Interviewer: What is the starting design, and how does it sit on the target, a bacterial copper chaperone?

The target sequence is: MEQIKMRINGMHCGKCVSSVETVLKAMPGVEVEKVEQGEAVIRRDPQAAPDEVIRDALAARGFDLVRSGG

The starting nanobody sequence is: QVQLVESGGGLVQAGGSLRLSCAASGYTSYALYDGWYRQAPGKERELVAGIYIRTGSAYYADSVKGRFTISRDNAKNTVYLQMNSLKPEDTAVYYCAALVFTENAKRYWGQGTQVTVSS

Here is the predicted structure of the unmutated complex.
Amino acid sequence: MEQIKMRINGMHCGKCVSSVETVLKAMPGVEVEKVEQGEAVIRRDPQAAPDEVIRDALAARGFDLVRSGG
Amino acid sequence: QVQLVESGGGLVQAGGSLRLSCAASGYTSYALYDGWYRQAPGKERELVAGIYIRTGSAYYADSVKGRFTISRDNAKNTVYLQMNSLKPEDTAVYYCAALVFTENAKRYWGQGTQVTVSS
């Protein structure tokens, strides 16, 4: 598992933060460390949860993954 | 309402194979992934395998890697778990699950199908 930090557009309120956290926690191979307005920090298995899968999951809820770094 | 129906469970000898199916219906929004979980008597439910619908990316628990294969038929909205080289410790109720996006992300569960592996 590796830690990555994500910049996420569209996450402007507590309900939005909770929604992003719920999505990420539901994903196999993802452990959520922190979700705040505009930012999330997770640990993930890059084979089970590559960036494109995370981006797709967030986009399905209207959140835009702008940048992720590992 | 989202409905998940499992089938394909049964009794099999160790070393044998089974293929589980989970047919899904009632989606009104985007489904993200389908997964198989299992629960043995006296144990907590554990994730066995998952597949992300759009990308086809698959995840497997270490205990089943190399023996189980998850796949999906998108036209039928059906996910499969091919279980080979079965062991008595694979004995459990197997549940299909789907993560579906409505107003909130929500995980839906099937009723479960029993898999029993005899020595």

Designer: It has no reliably predicted placement. All structures and outcomes here are computed, not measured. Numbering runs sequentially along each chain, with no antibody scheme. Each trial makes substitutions in the binder and is compared with the parent sequence, the best design so far.

Interviewer: What's Y52→P, in CDR2, likely to do to binding?

Designer: Likely diminish it. Neither version settles on the target, so contacts can't explain the result. Proline removes an aromatic ring and restricts the backbone, and either could matter.

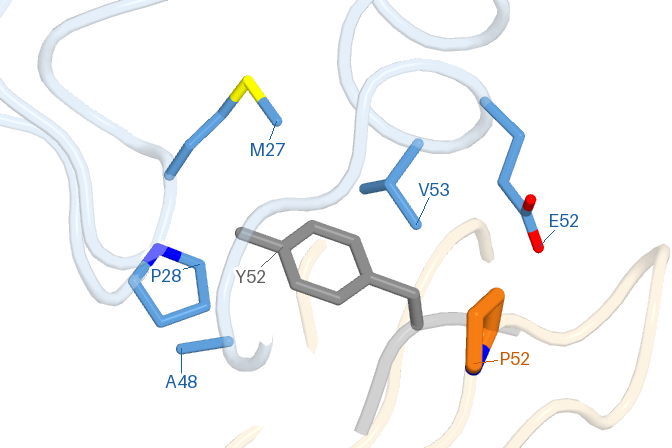
Y52→P near target M27, P28 and V53, with the old side chain gray, the new one orange and target residues blue. These views use one predicted model apiece and draw its polar contacts as dashes; the text goes by what most predictions agree on, which may be fewer bonds.

Interviewer: How would binding be expected to shift with E103→R, in CDR3?

Designer: It would probably not shift. Reversing this charge leaves the placement uncertain, and the parent sequence keeps E103.

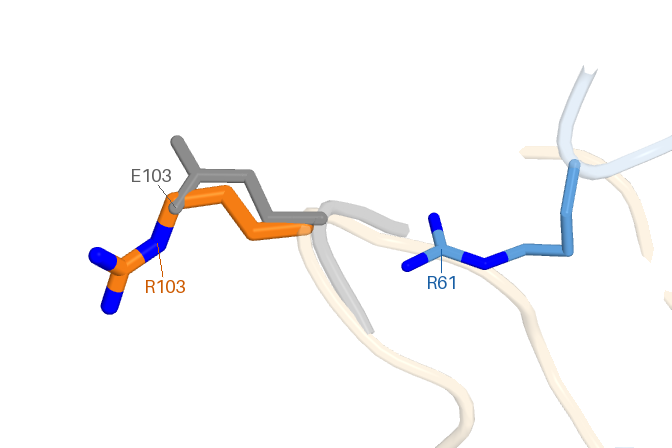
E103→R beside target R61.

Interviewer: Give me a call on Y52→D, S57→K and Y59→R together: keep, cut, or indifferent?

Designer: Cut; predicted binding worsens. CDR2 trades two aromatics and a serine for charged residues, but without a dependable pose or separate variants, I can't assign blame.

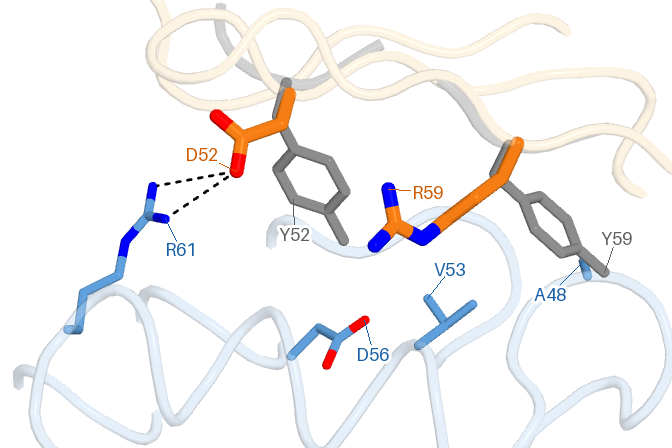
Y59→R and Y52→D near target A48, V53, D56 and R61, with the old binder laid onto the new pose.

Interviewer: Evaluate the effect of Y59→R alone on predicted affinity.

Designer: Predicted affinity decreases. There are still no trustworthy contacts, but this isolates a preference for tyrosine over arginine at binder position 59.

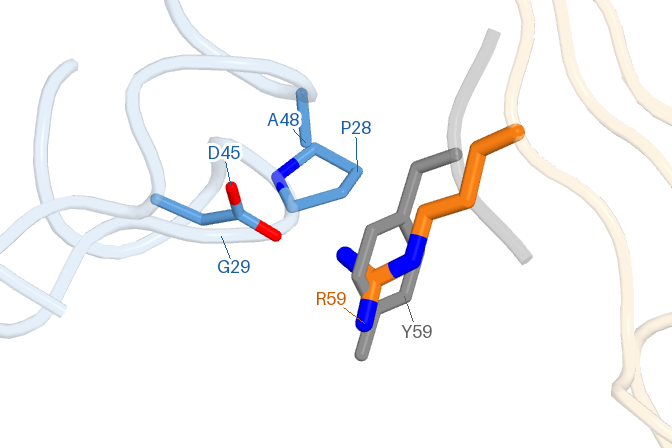
Y59→R near target P28, G29, D45 and A48.

Interviewer: What are Y33→R, Y52→F and R107→L, one in each CDR, likely to do?

Designer: Likely diminish binding. The placement remains unresolved, and I can't separate the effect of relocating a positive charge from that of losing a ring or a hydroxyl.

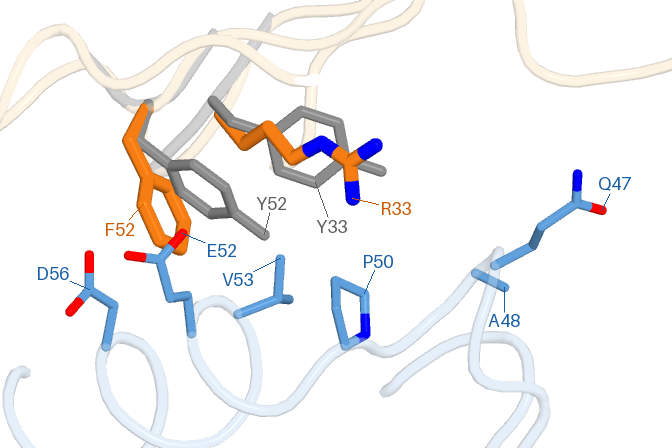
Y52→F and Y33→R near target Q47, P50, V53 and D56, with the old binder laid onto the new pose.

Interviewer: How might binding shift if CDR2 took on S57→D?

Designer: It would likely weaken. A small neutral side chain becomes acidic, but neither model is certain enough to show why that hurts.

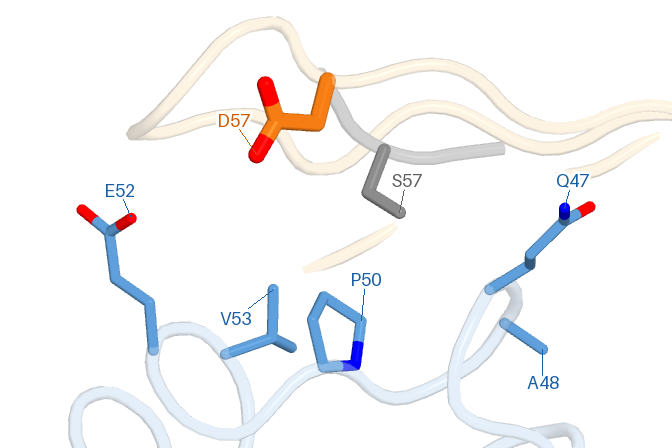
S57→D near target Q47, P50, E52 and V53.

Interviewer: Your call on L32→F, in CDR1: keep, cut, or indifferent?

Designer: Keep; predicted binding improves. The nanobody now takes a well-defined position, with F32 against D56 and A57 on a target helix. The broad, rigid ring plausibly covers the surface around that small alanine better than leucine does. F32 joins the parent sequence.

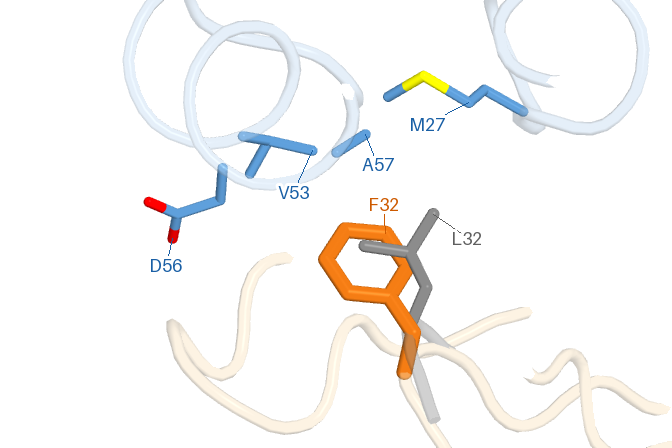
L32→F near target M27, V53, D56 and A57.

Interviewer: Evaluate R54→F, in CDR2.

Designer: Modelled affinity decreases. Binder R54 forms a salt bridge with target D56, which phenylalanine cannot do, and the variant has no clear placement. That suggests the charge pair helps anchor the loop.

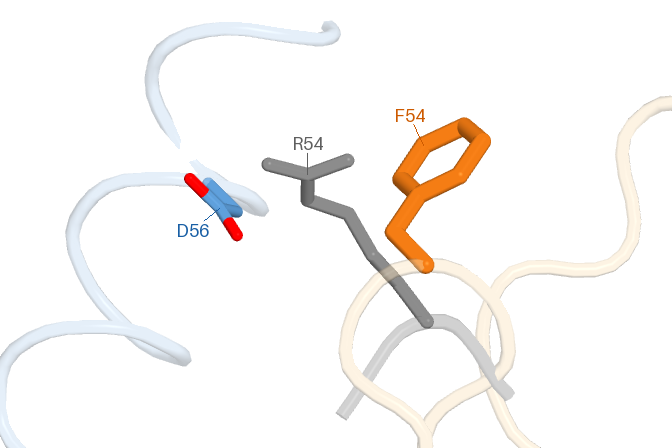
R54→F beside target D56.

Interviewer: What are Y33→N, Y52→V and R107→K likely to do to binding?

Designer: Likely diminish it. In the parent sequence, Y33 rests on target P28, while Y52 lies against target M27, P28 and V53 and hydrogen-bonds to the P28 backbone. R107 just grazes target A26. The variant's pose is uncertain, perhaps because the rings are gone, though no substitution is isolated.

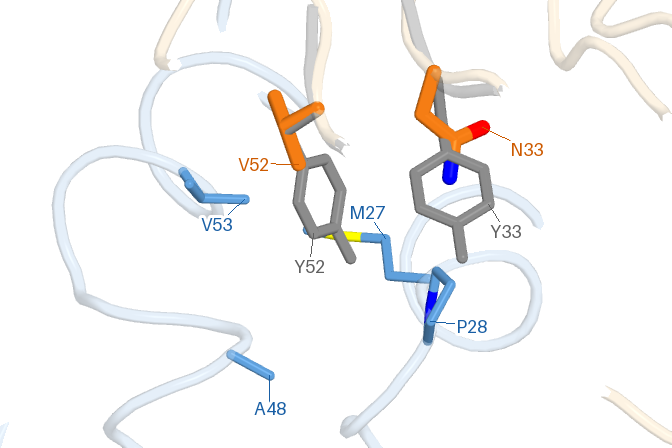
Y52→V and Y33→N near target M27, P28 and V53, with the variant laid onto the earlier pose.

Interviewer: How might binding shift with Y59→R, now that F32 is present?

Designer: It would likely weaken again. Y59 lies against target loop residues P28, G29 and A48, and with arginine the placement becomes unreliable. A flat ring probably suits these small, uncharged residues better than a flexible, charged chain.

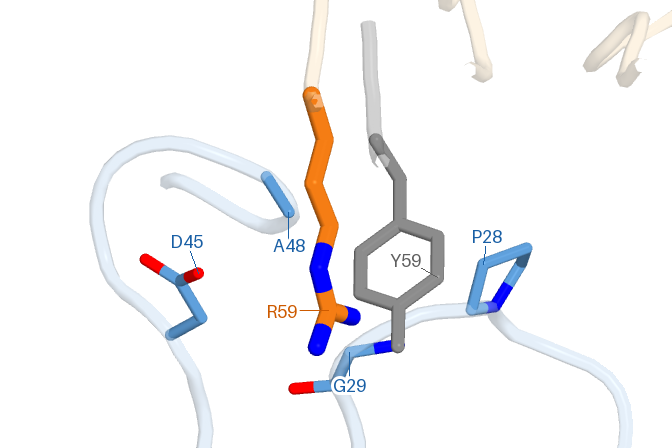
Y59→R near target P28, G29, D45 and A48.

Interviewer: Keep, cut, or indifferent on Y33→F, S57→R and, in CDR3, L99→M?

Designer: Keep; computed binding improves. F33 retains the contact with target P28. R57 rests on target P50, where serine only brushes that area, and M99 reaches target M27 as well as A26.

The pose also shifts. Binder Y52 moves its hydrogen bond from the backbone of target P28 to that of A48 and leaves M27. Binder F32 gains target V53, binder Y59 gains target Q47, and framework L47 loses target P28. All three substitutions carry forward, with no way here to divide the credit.

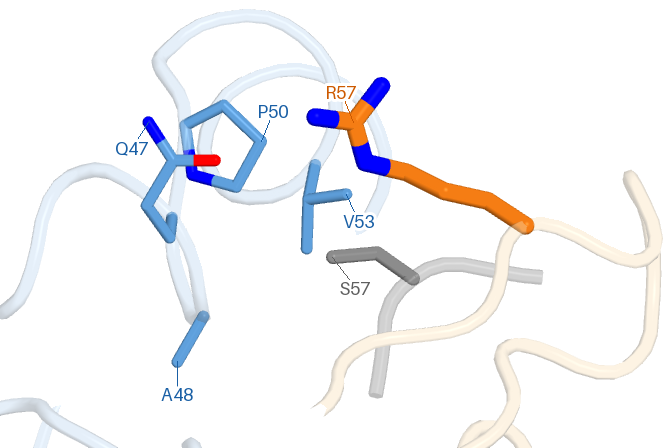
S57→R near target Q47, A48, P50 and V53.

Interviewer: Evaluate the effect of E103→G.

Designer: Predicted affinity decreases. E103 hardly reaches target R61, whereas the glycine backbone hydrogen-bonds to it, so the contacts don't explain the loss. A more flexible CDR3 is one possibility.

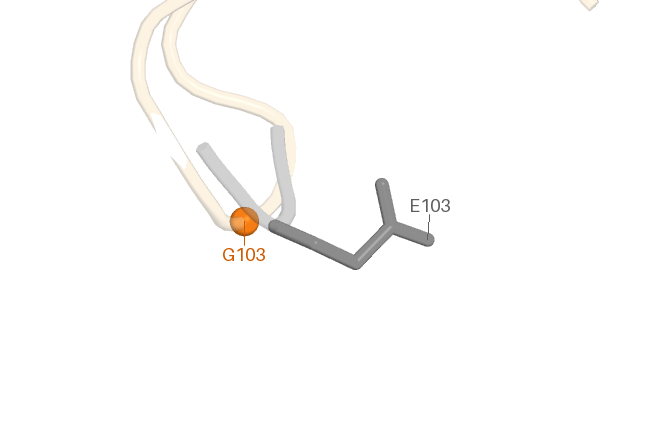
E103→G, with no target residue close enough to draw.

Interviewer: What's A105→P, also in CDR3, likely to do to binding?

Designer: Likely diminish it. A105 sits against V23 on a target helix, and the proline variant has no settled pose. Proline restricts the backbone and removes its amide hydrogen, which may disturb the loop's shape.

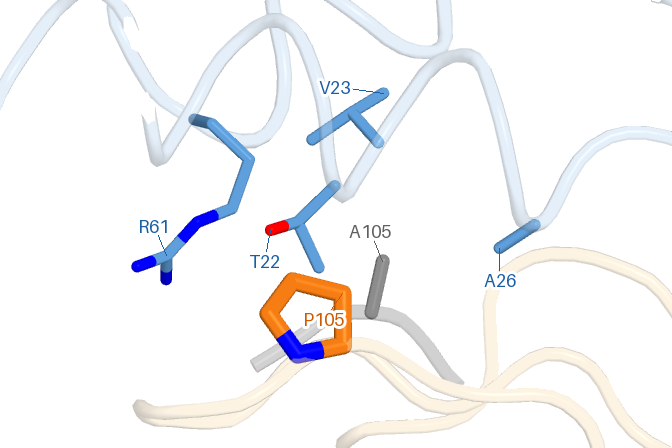
A105→P near target T22, V23, A26 and R61.

Interviewer: How would binding be expected to shift with Y52→I?

Designer: It would likely weaken sharply. Y52 contacts target V53 and hydrogen-bonds to the backbone of target A48, while isoleucine leaves the placement unresolved. Hydrophobicity alone seems insufficient without tyrosine's reach, ring and hydroxyl.

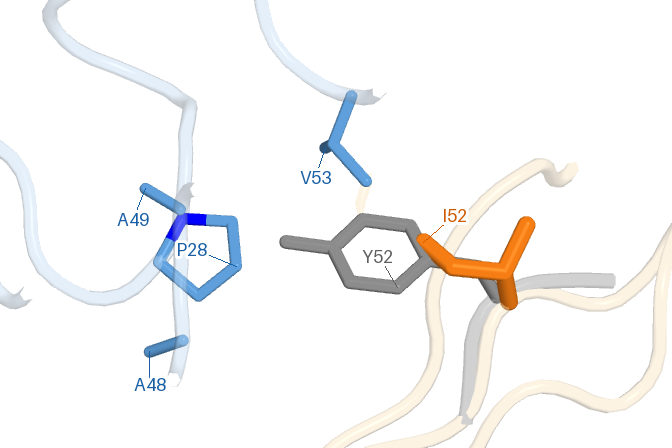
Y52→I near target P28, A48 and V53, with the variant laid onto the earlier pose.

Interviewer: Give me a call on R57→Y.

Designer: Keep; predicted binding improves. Tyrosine preserves the contact with target P50, adds V53 and hydrogen-bonds to the backbone of target Q47. Its ring plausibly suits the nonpolar patch while its hydroxyl offers a polar partner. Elsewhere, binder Y52 regains target M27, and binder R54 and T55 press against target D56, although binder F32 loses target V53. Y57 enters the parent sequence.

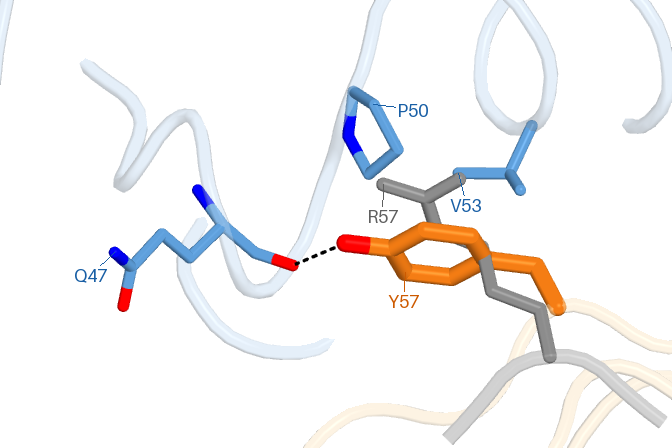
R57→Y near target Q47, P50 and V53.

Interviewer: Evaluate Y52→D on its own.

Designer: Modelled affinity falls steeply. Y52 now nestles among target M27, P28 and V53, still bonded to the A48 backbone. With aspartate, no dependable pose emerges. A short, charged side chain probably can't fill that space and is costly to pull out of water.

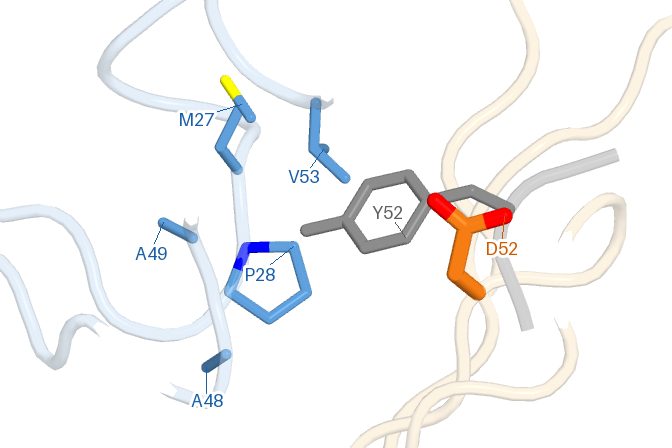
Y52→D near target M27, P28, A48 and V53.

Interviewer: What are Y57→L, Y59→W and R107→Y likely to do to binding?

Designer: Likely diminish it greatly. L57 keeps target P50 but loses V53 and the Q47 backbone bond. W59 still meets target Q47 and A48. R107 hydrogen-bonds to the backbones of target A26 and M27, whereas Y107 bonds to and rests on A26 alone. Binder Y52 also loses target M27 and P28, and binder T55 loses target D56, though framework L47 regains target P28. The lost bonds and packing may add up, but no single substitution can be blamed.

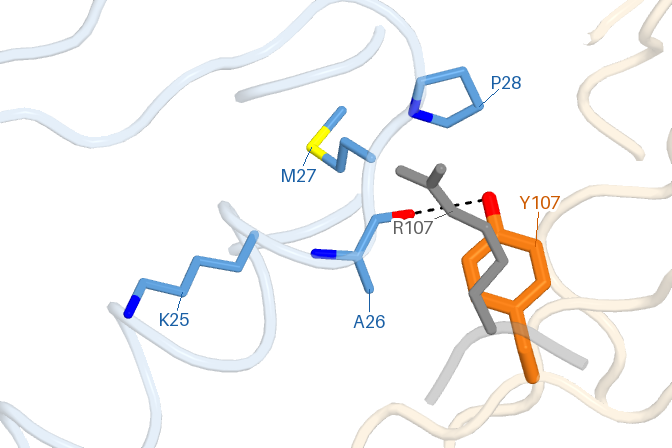
R107→Y near target K25, A26, M27 and P28.

Interviewer: How might binding shift if CDR3 took on F101→I?

Designer: It would probably strengthen. F101 lies along target A57, A60 and R61, while I101 spans target A26 and R61. Binder F32 trades target D56 for A26 and M27, and framework L47 meets target P28. Binder M99 loses target M27, and binder A105 loses target T22. The smaller, branched side chain may let its neighbours settle more favorably, and it carries forward.

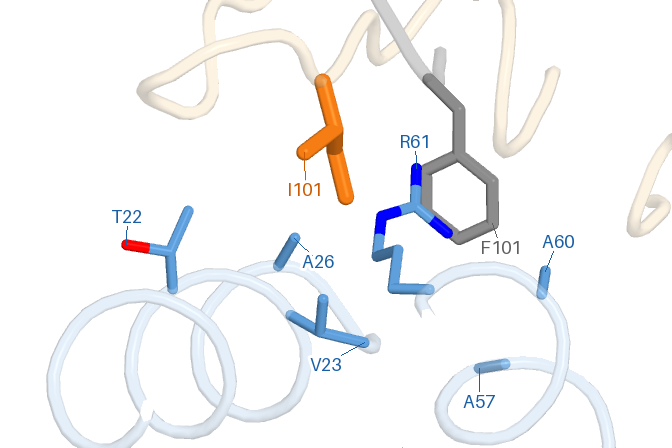
F101→I near target A26, A57, A60 and R61.

Interviewer: Keep, cut, or indifferent on M99→L?

Designer: Cut; computed binding worsens. Both side chains touch target A26, but with leucine, binder F32 and I101 lose their contacts with it. Flexible, unbranched methionine may leave room for all of them to gather around that alanine.

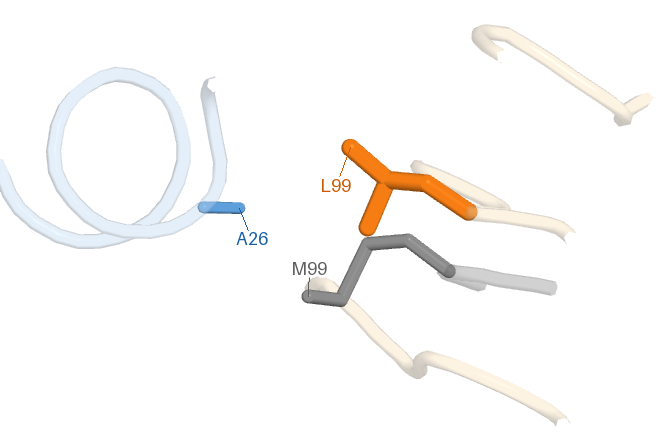
M99→L beside target A26.

Interviewer: Which design comes out best overall?

Designer: The one carrying L32→F, Y33→F, S57→Y, L99→M and F101→I. It has a confidently modelled interface and is predicted to bind far better than the start.

Its sequence is: QVQLVESGGGLVQAGGSLRLSCAASGYTSYAFFDGWYRQAPGKERELVAGIYIRTGYAYYADSVKGRFTISRDNAKNTVYLQMNSLKPEDTAVYYCAAMVITENAKRYWGQGTQVTVSS

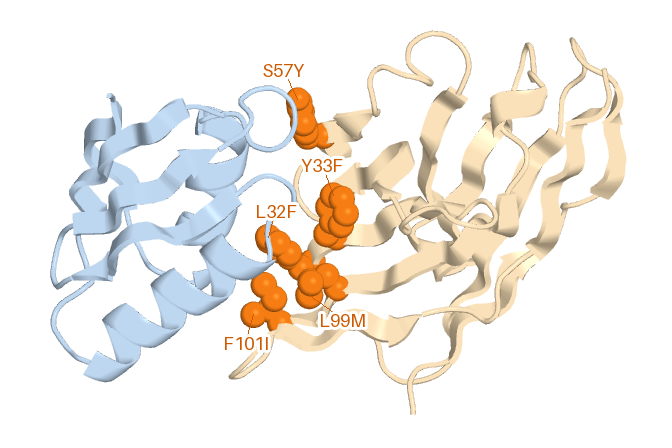
The final complex, with the target pale blue, the binder pale orange and side chains that differ from the start as orange spheres.

Interviewer: What does this target want from a binder?

Designer: The predictions favor nonpolar packing, supported by a few polar anchors. Around target A26, they favor phenylalanine at binder position 32, methionine at 99 and isoleucine at 101, so fit seems to matter more than bulk. Binder F33 and L47 cover target P28.

In CDR2, they favor tyrosines: Y52 against target M27 and V53, Y57 against target P50 and V53 with a hydrogen bond to the Q47 backbone, and Y59 against target Q47 and A48. Binder R54 supplies the positive charge for target D56, and framework K65 hydrogen-bonds to target Q47, though its contribution is untested.

The predictions argue most strongly against replacing binder Y52 with a short acidic or branched aliphatic residue. They also disfavor losing the R54 salt bridge, and placing aspartate at binder position 57, arginine at 59, glycine at 103, or proline at 52 or 105.